A minibinder against a two-component response regulator

A surface that mixes hydrophobic side chains with charged ones poses a double problem: a partner must cover the nonpolar groups while accommodating the polar groups it deprives of water. The target here, a two-component response regulator from Pseudomonadota, offers such a surface to a helical minibinder of 93 residues. Every structure and binding effect described here is computed rather than measured.

Target sequence: MTDEFIIIADDHPIFREGIFALVRQLLPHSKIASTDTLDAALEIARANPFPPSMFILDLFFEGNNIVSNLRALREEFRLASIVVVTMASDKALVDTVMNAGINGFINKAALPDEIKEILRAVREGDVVVQVPVSTNAIASYASPALSQRQLDVLHLLAEGRTNKEIAIILGISPFTVRIHVSAIFRALGVATRAGAVTKGIAMGLVPTSPGSSERSSNSR

Starting binder: MSDDEEEEAEAAMKEARRLMRRMEMLYLQYDRGVRKAGDKDEARKLKRKFGELVREVKEIFKKMRKRFKDNEELSEELKEMLELLEEMIEEVR

Structure prediction before any mutation:
Amino acid sequence: MTDEFIIIADDHPIFREGIFALVRQLLPHSKIASTDTLDAALEIARANPFPPSMFILDLFFEGNNIVSNLRALREEFRLASIVVVTMASDKALVDTVMNAGINGFINKAALPDEIKEILRAVREGDVVVQVPVSTNAIASYASPALSQRQLDVLHLLAEGRTNKEIAIILGISPFTVRIHVSAIFRALGVATRAGAVTKGIAMGLVPTSPGSSERSSNSR
Amino acid sequence: MSDDEEEEAEAAMKEARRLMRRMEMLYLQYDRGVRKAGDKDEARKLKRKFGELVREVKEIFKKMRKRFKDNEELSEELKEMLELLEEMIEEVR
């Protein structure tokens, strides 16, 4: 089976084991290293024949934060997703962490299903911030992350446009359109353009005509 | 021996697919970043940084293809992935 390599570093055993269980559910065949220090995590990452695909890190270890280490971590493991899971939710801290090139910031108070879906989204290339301010965290995470550009592409697919036509309309290359289409198919779980359009309509991602329910059609 | 090589090839295939999916997402992030760049120097830095990543992944796939040259399925899939990475390089020039 495919073996992704995930490294978890958190010095609180309950959260570390909880994150381990969530990663196991998300990626049942992954290699998971679970450690209680950043140094141990780095030793394991550097010793493994395959680089990690994801780091899941607390910011605080024995009272010391690792915020100053994040930029170096980003530069050393350029292909890895780096996710921070921590009790802190201060906006200035979040901005500092994300400016270091981190792919995900998750408050430890998040629900297990929220954490799992954020890890999945980050694994797919999204940059996600989830912090609990009453209902704010739920709203900011809410749905499958088609970017606005991907929604624009999906809408043009629904109009029957070719990739070349979409490229001209959006002012991007046909290659970039092809990559967006691939990402749309993956996000929607479909294999064809027709499938993407059908699924997009069903999920409310494609604007329907004013008469989609048909009862009030053609008042002109 | 043969069973070990088949298991290694299957693991390599899955790693290659994961890396390719990651590169597609990074390409889209690069494309968005270049469009949002404030000046040509920012755009140039993004292009250089992404180009370096593409070349690193290409070398990984070339090594995989050489190591597993007798596995036709893996060799064909890696060929397609290498072609896509070549297109990514052309896009950043």

The first design puts phenylalanine in place of the binder's Leu53, which rests on target Arg78 and Leu79 from helix 2. In the prediction, it looks like a step backward, and leucine stays. The ring finds no lasting contact, suggesting that this spot suits a smaller, aliphatic side chain.

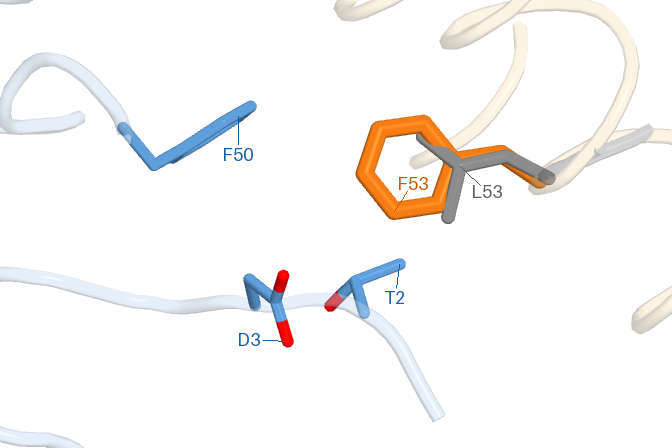
Phenylalanine (new, orange) in place of Leu53 (old, gray), with target Thr2, Asp3 and Phe50 (blue) and the old binder laid onto the new pose. Throughout, dashed lines are the polar contacts of just the one model drawn; the text goes by what most predictions agree on, which may be fewer bonds.

Next comes phenylalanine in place of Tyr27, a helix 1 residue that lies against target Phe175, Thr176 and Ile179 and hydrogen-bonds to Thr176. Computed affinity probably stays level with the best design so far, and tyrosine remains. The new ring keeps the packing without the hydrogen bond, while binder Arg21 gains contact with target Gly125. The ring apparently matters more than its hydroxyl.

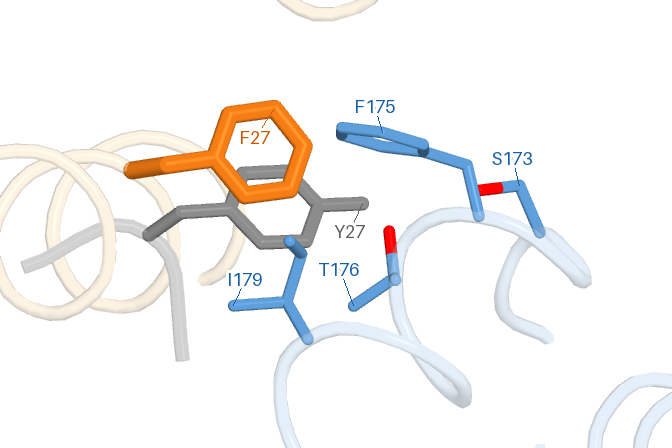
Phenylalanine in place of Tyr27, with target Ser173, Phe175, Thr176 and Ile179.

Glutamate in place of Leu53 revisits the contact with target Arg78 and Leu79. Modelling suggests poorer binding, and the change is dropped. No reliable bound arrangement emerges. As with phenylalanine, the loss of leucine's aliphatic fit may be responsible, and a negative charge near the arginine does not seem to compensate.

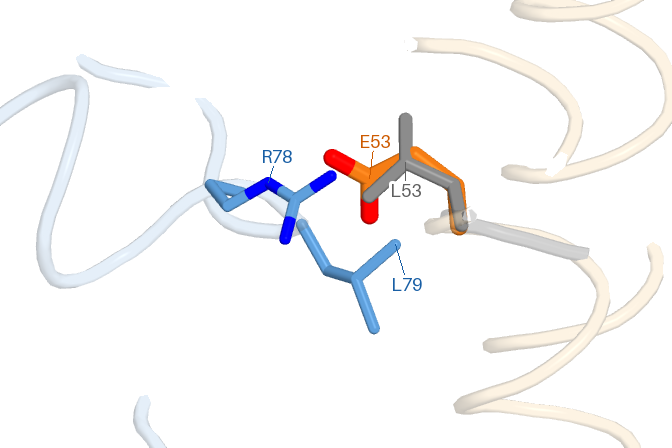
Glutamate in place of Leu53, laid onto the earlier pose, with target Arg78 and Leu79.

Phenylalanine in place of Arg35 removes a positive charge on helix 1 that sits near target Arg149. The variant is expected to keep the affinity of the best design so far, and is not adopted. The ring makes no steady contact, and any relief of repulsion seems too small to register.

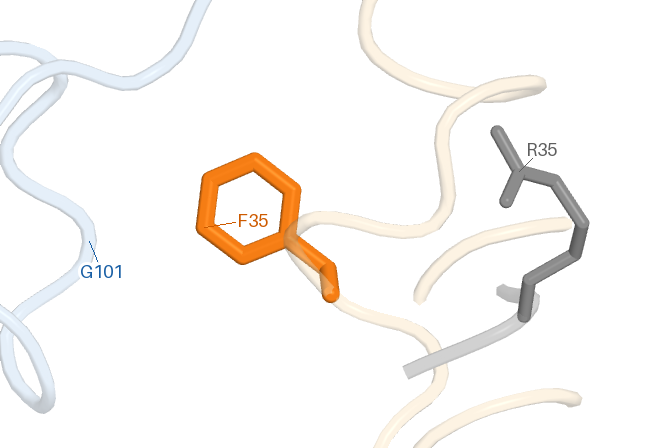
Phenylalanine in place of Arg35, with target Gly101 and the old binder laid onto the new pose.

Arginine in place of Glu7 reverses a charge early in helix 1, where the glutamate has no persistent target contact. The change boosts predicted affinity and is carried forward. The arginine has no steady partner either, and binder Leu84 loses its packing against target Ile179, so the contacts do not explain the gain.

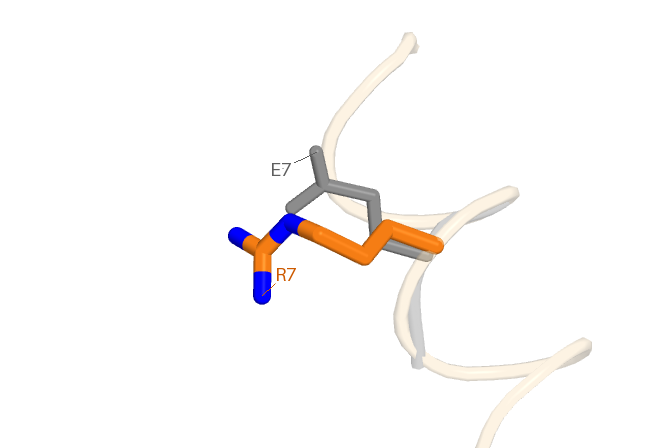
Arginine in place of Glu7, with the old binder laid onto the new pose and no target residue near enough to draw.

On this background, the next design has aspartate in place of Leu26, which leans on target Arg78 from helix 1. The prediction looks like a wash, and leucine is retained. Aspartate only grazes Arg78: placing an opposite charge nearby does not guarantee a salt bridge.

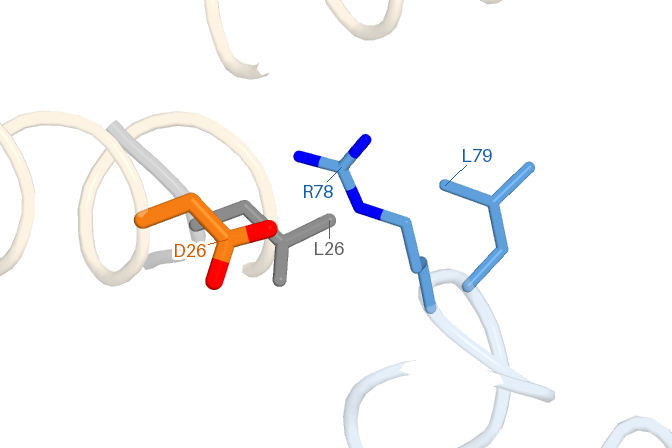
Aspartate in place of Leu26, with target Arg78 and Leu79.

Tyrosine in place of Leu26 brings an aromatic ring to the same contact with target Arg78. Modelled affinity probably matches that of the best design so far, which stands. Tyrosine packs against Arg78 and hydrogen-bonds to its backbone and to target Arg74. These bonds may merely repay the cost of displacing water, at a position that seems broadly tolerant.

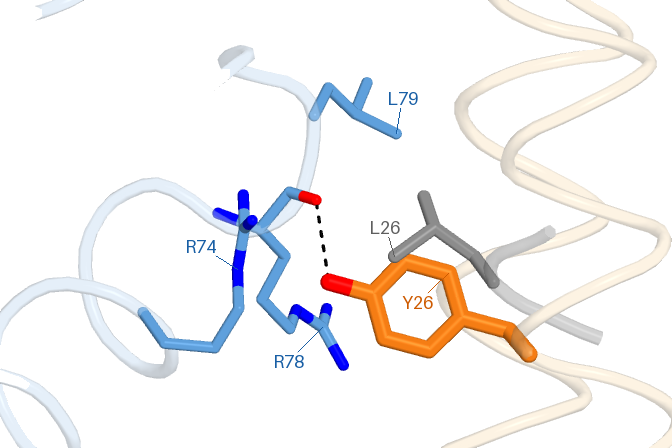
Tyrosine in place of Leu26, with target Arg74, Arg78 and Leu79.

In helix 3, isoleucine in place of Met88 alters a side chain that presses against target Phe175. The calculation suggests far poorer binding, so methionine stays. The binder can no longer be placed with confidence. A flexible, unbranched chain plausibly follows the aromatic ring in a way that beta-branched isoleucine, also less suited to helices, cannot.

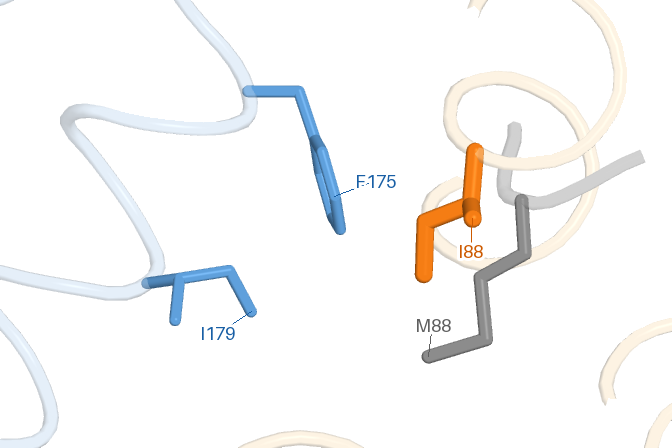
Isoleucine in place of Met88, with target Phe175 and Ile179.

Phenylalanine in place of Leu28 enlarges a helix 1 residue that meets target Ile179 and His180. The variant is predicted to lose a great deal of affinity and is discarded. Its position on the target becomes uncertain, perhaps because the space that holds leucine cannot take a rigid ring.

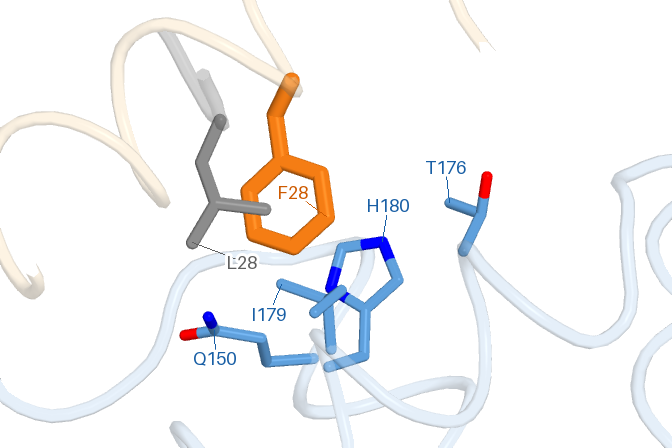
Phenylalanine in place of Leu28, with target Gln150, Thr176, Ile179 and His180.

Glycine in place of Ala11 removes a helix 1 methyl group that just brushes target Met1. The change spares predicted affinity but is not kept. Glycine has no stable contact, so the original touch probably contributes little.

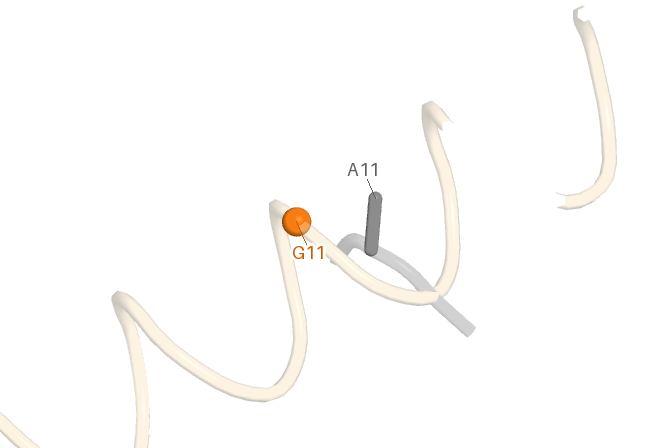
Glycine in place of Ala11, with no target residue near enough to draw.

Another design sets tyrosine in place of Arg21, a helix 1 residue that lies against target Glu124 and Arg186, close to the latter's like charge. Predicted binding looks much the same, and arginine stays. Tyrosine keeps both neighbors and adds target Gly125. Removing the charge may ease repulsion from Arg186 while giving up attraction to Glu124.

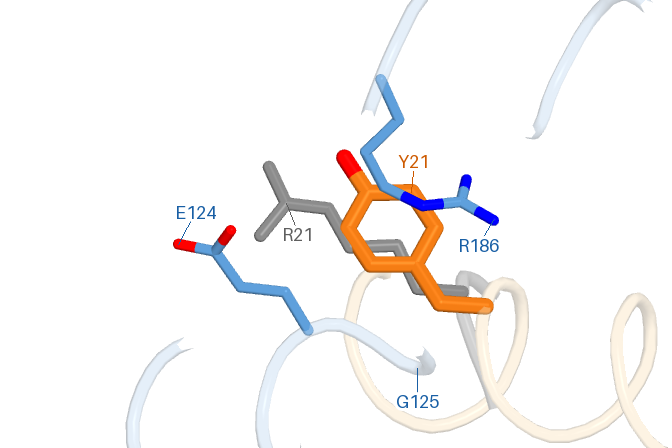
Tyrosine in place of Arg21, with target Glu124, Gly125 and Arg186.

Glutamine in place of Arg22 changes the adjacent residue, which rests on target Leu79. Predicted affinity probably rises far above that of the best design so far, and the change is carried forward. Glutamine hydrogen-bonds to the backbone of target Arg78 and Ala80 and to target Asn103, while binder Arg18 gains contact with target Glu124. A neutral amide both donates and accepts hydrogen bonds, which likely suits this loop. It also removes a positive charge that lies near target Arg74 in the starting design.

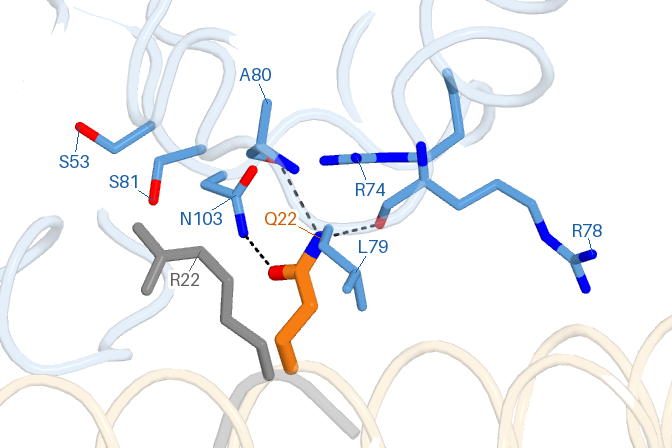
Glutamine in place of Arg22, with target residues including Arg74, Arg78, Leu79, Ala80 and Asn103.

Lysine in place of Arg17 preserves the charge at a helix 1 position with no settled target contact. Modelling suggests unchanged binding, and arginine remains. Lysine finds no partner either, consistent with a position outside the interface.

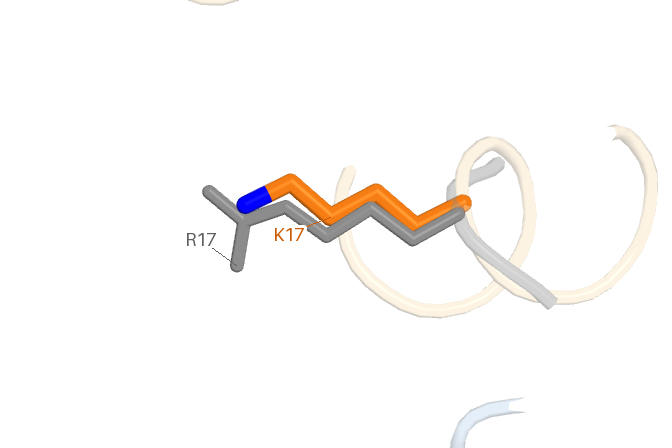
Lysine in place of Arg17, with no target residue near enough to draw.

Histidine in place of Arg35 replaces a residue that now hydrogen-bonds to the backbone of target Gly171 and lies against target Ile172. The variant is expected to hold its affinity, and is not taken up. Histidine keeps neither contact, which implies that both are dispensable.

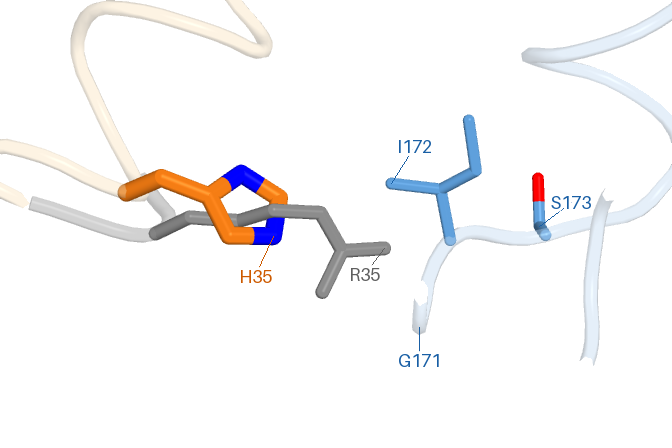
Histidine in place of Arg35, with target Gly171, Ile172 and Ser173.

Leucine in place of the binder's Phe50 shrinks a helix 2 side chain that only skims target Arg78. The change compromises predicted affinity and is dropped. Leucine makes no lasting contact, and binder Glu24 loses its hydrogen bond to target Ser182. The ring may act indirectly, by holding the binder's helices in position.

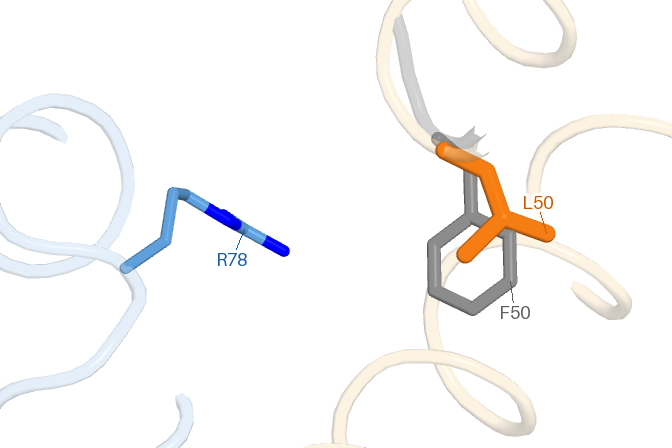
Leucine in place of binder Phe50, with target Arg78.

Asparagine in place of Asp31 neutralizes a helix 1 residue in faint contact with target Ile172 and Thr176. The computed result looks like a step backward, so aspartate stays. Asparagine gains a hydrogen bond to Thr176, which leaves the loss unexplained by contacts, although the negative charge may matter.

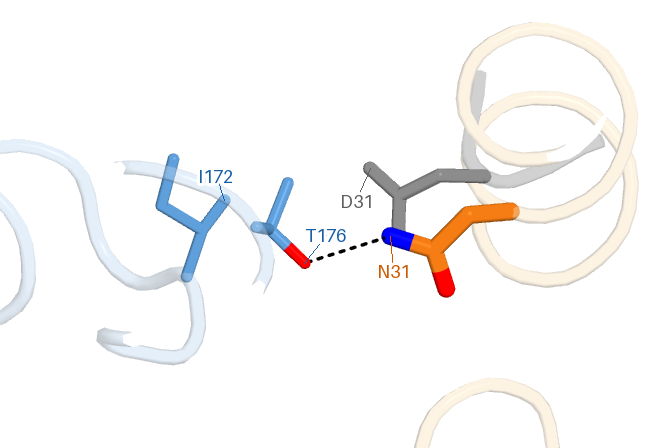
Asparagine in place of Asp31, with target Ile172 and Thr176.

The best design overall carries arginine in place of Glu7 and glutamine in place of Arg22. It is predicted to bind far better than the start, through a confidently modelled interface.

Final binder: MSDDEEREAEAAMKEARRLMRQMEMLYLQYDRGVRKAGDKDEARKLKRKFGELVREVKEIFKKMRKRFKDNEELSEELKEMLELLEEMIEEVR

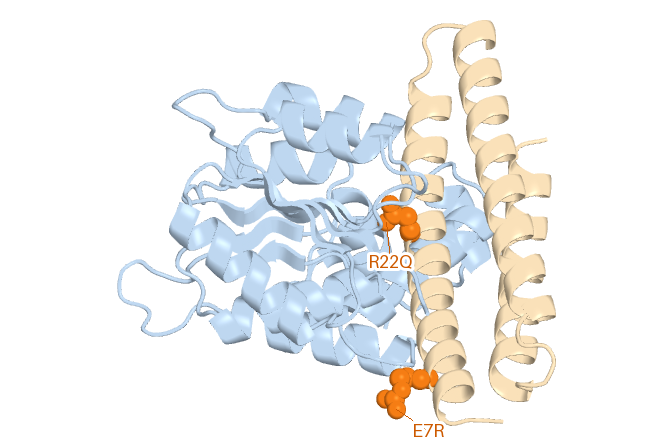
The whole final complex, with the target pale blue, the binder pale orange and the changed side chains, Arg7 and Gln22, as orange spheres.

The predictions favor a binder that engages two regions of this target. At the loop from target Arg78 to Ala80, they favor a neutral amide at binder position 22 to pair with the backbone, and leucine at 53 for packing. Along the target helix bearing Phe175, Ile179 and His180, they favor leucine at binder position 28 and methionine at 88, and accept either tyrosine or phenylalanine at 27. Binder Leu84, Glu87 and Glu91 also surround Phe175, with Glu87 forming a salt bridge to target Arg178, although these positions are untested.

The predictions also favor keeping binder Arg7, Asp31 and Phe50, despite little or no direct contact, whereas positions 11, 17, 21, 26 and 35 tolerate the changes tried. They disfavor phenylalanine at 28 or 53, glutamate at 53 and isoleucine at 88. At these packing positions, side-chain shape appears to matter as well as hydrophobicity.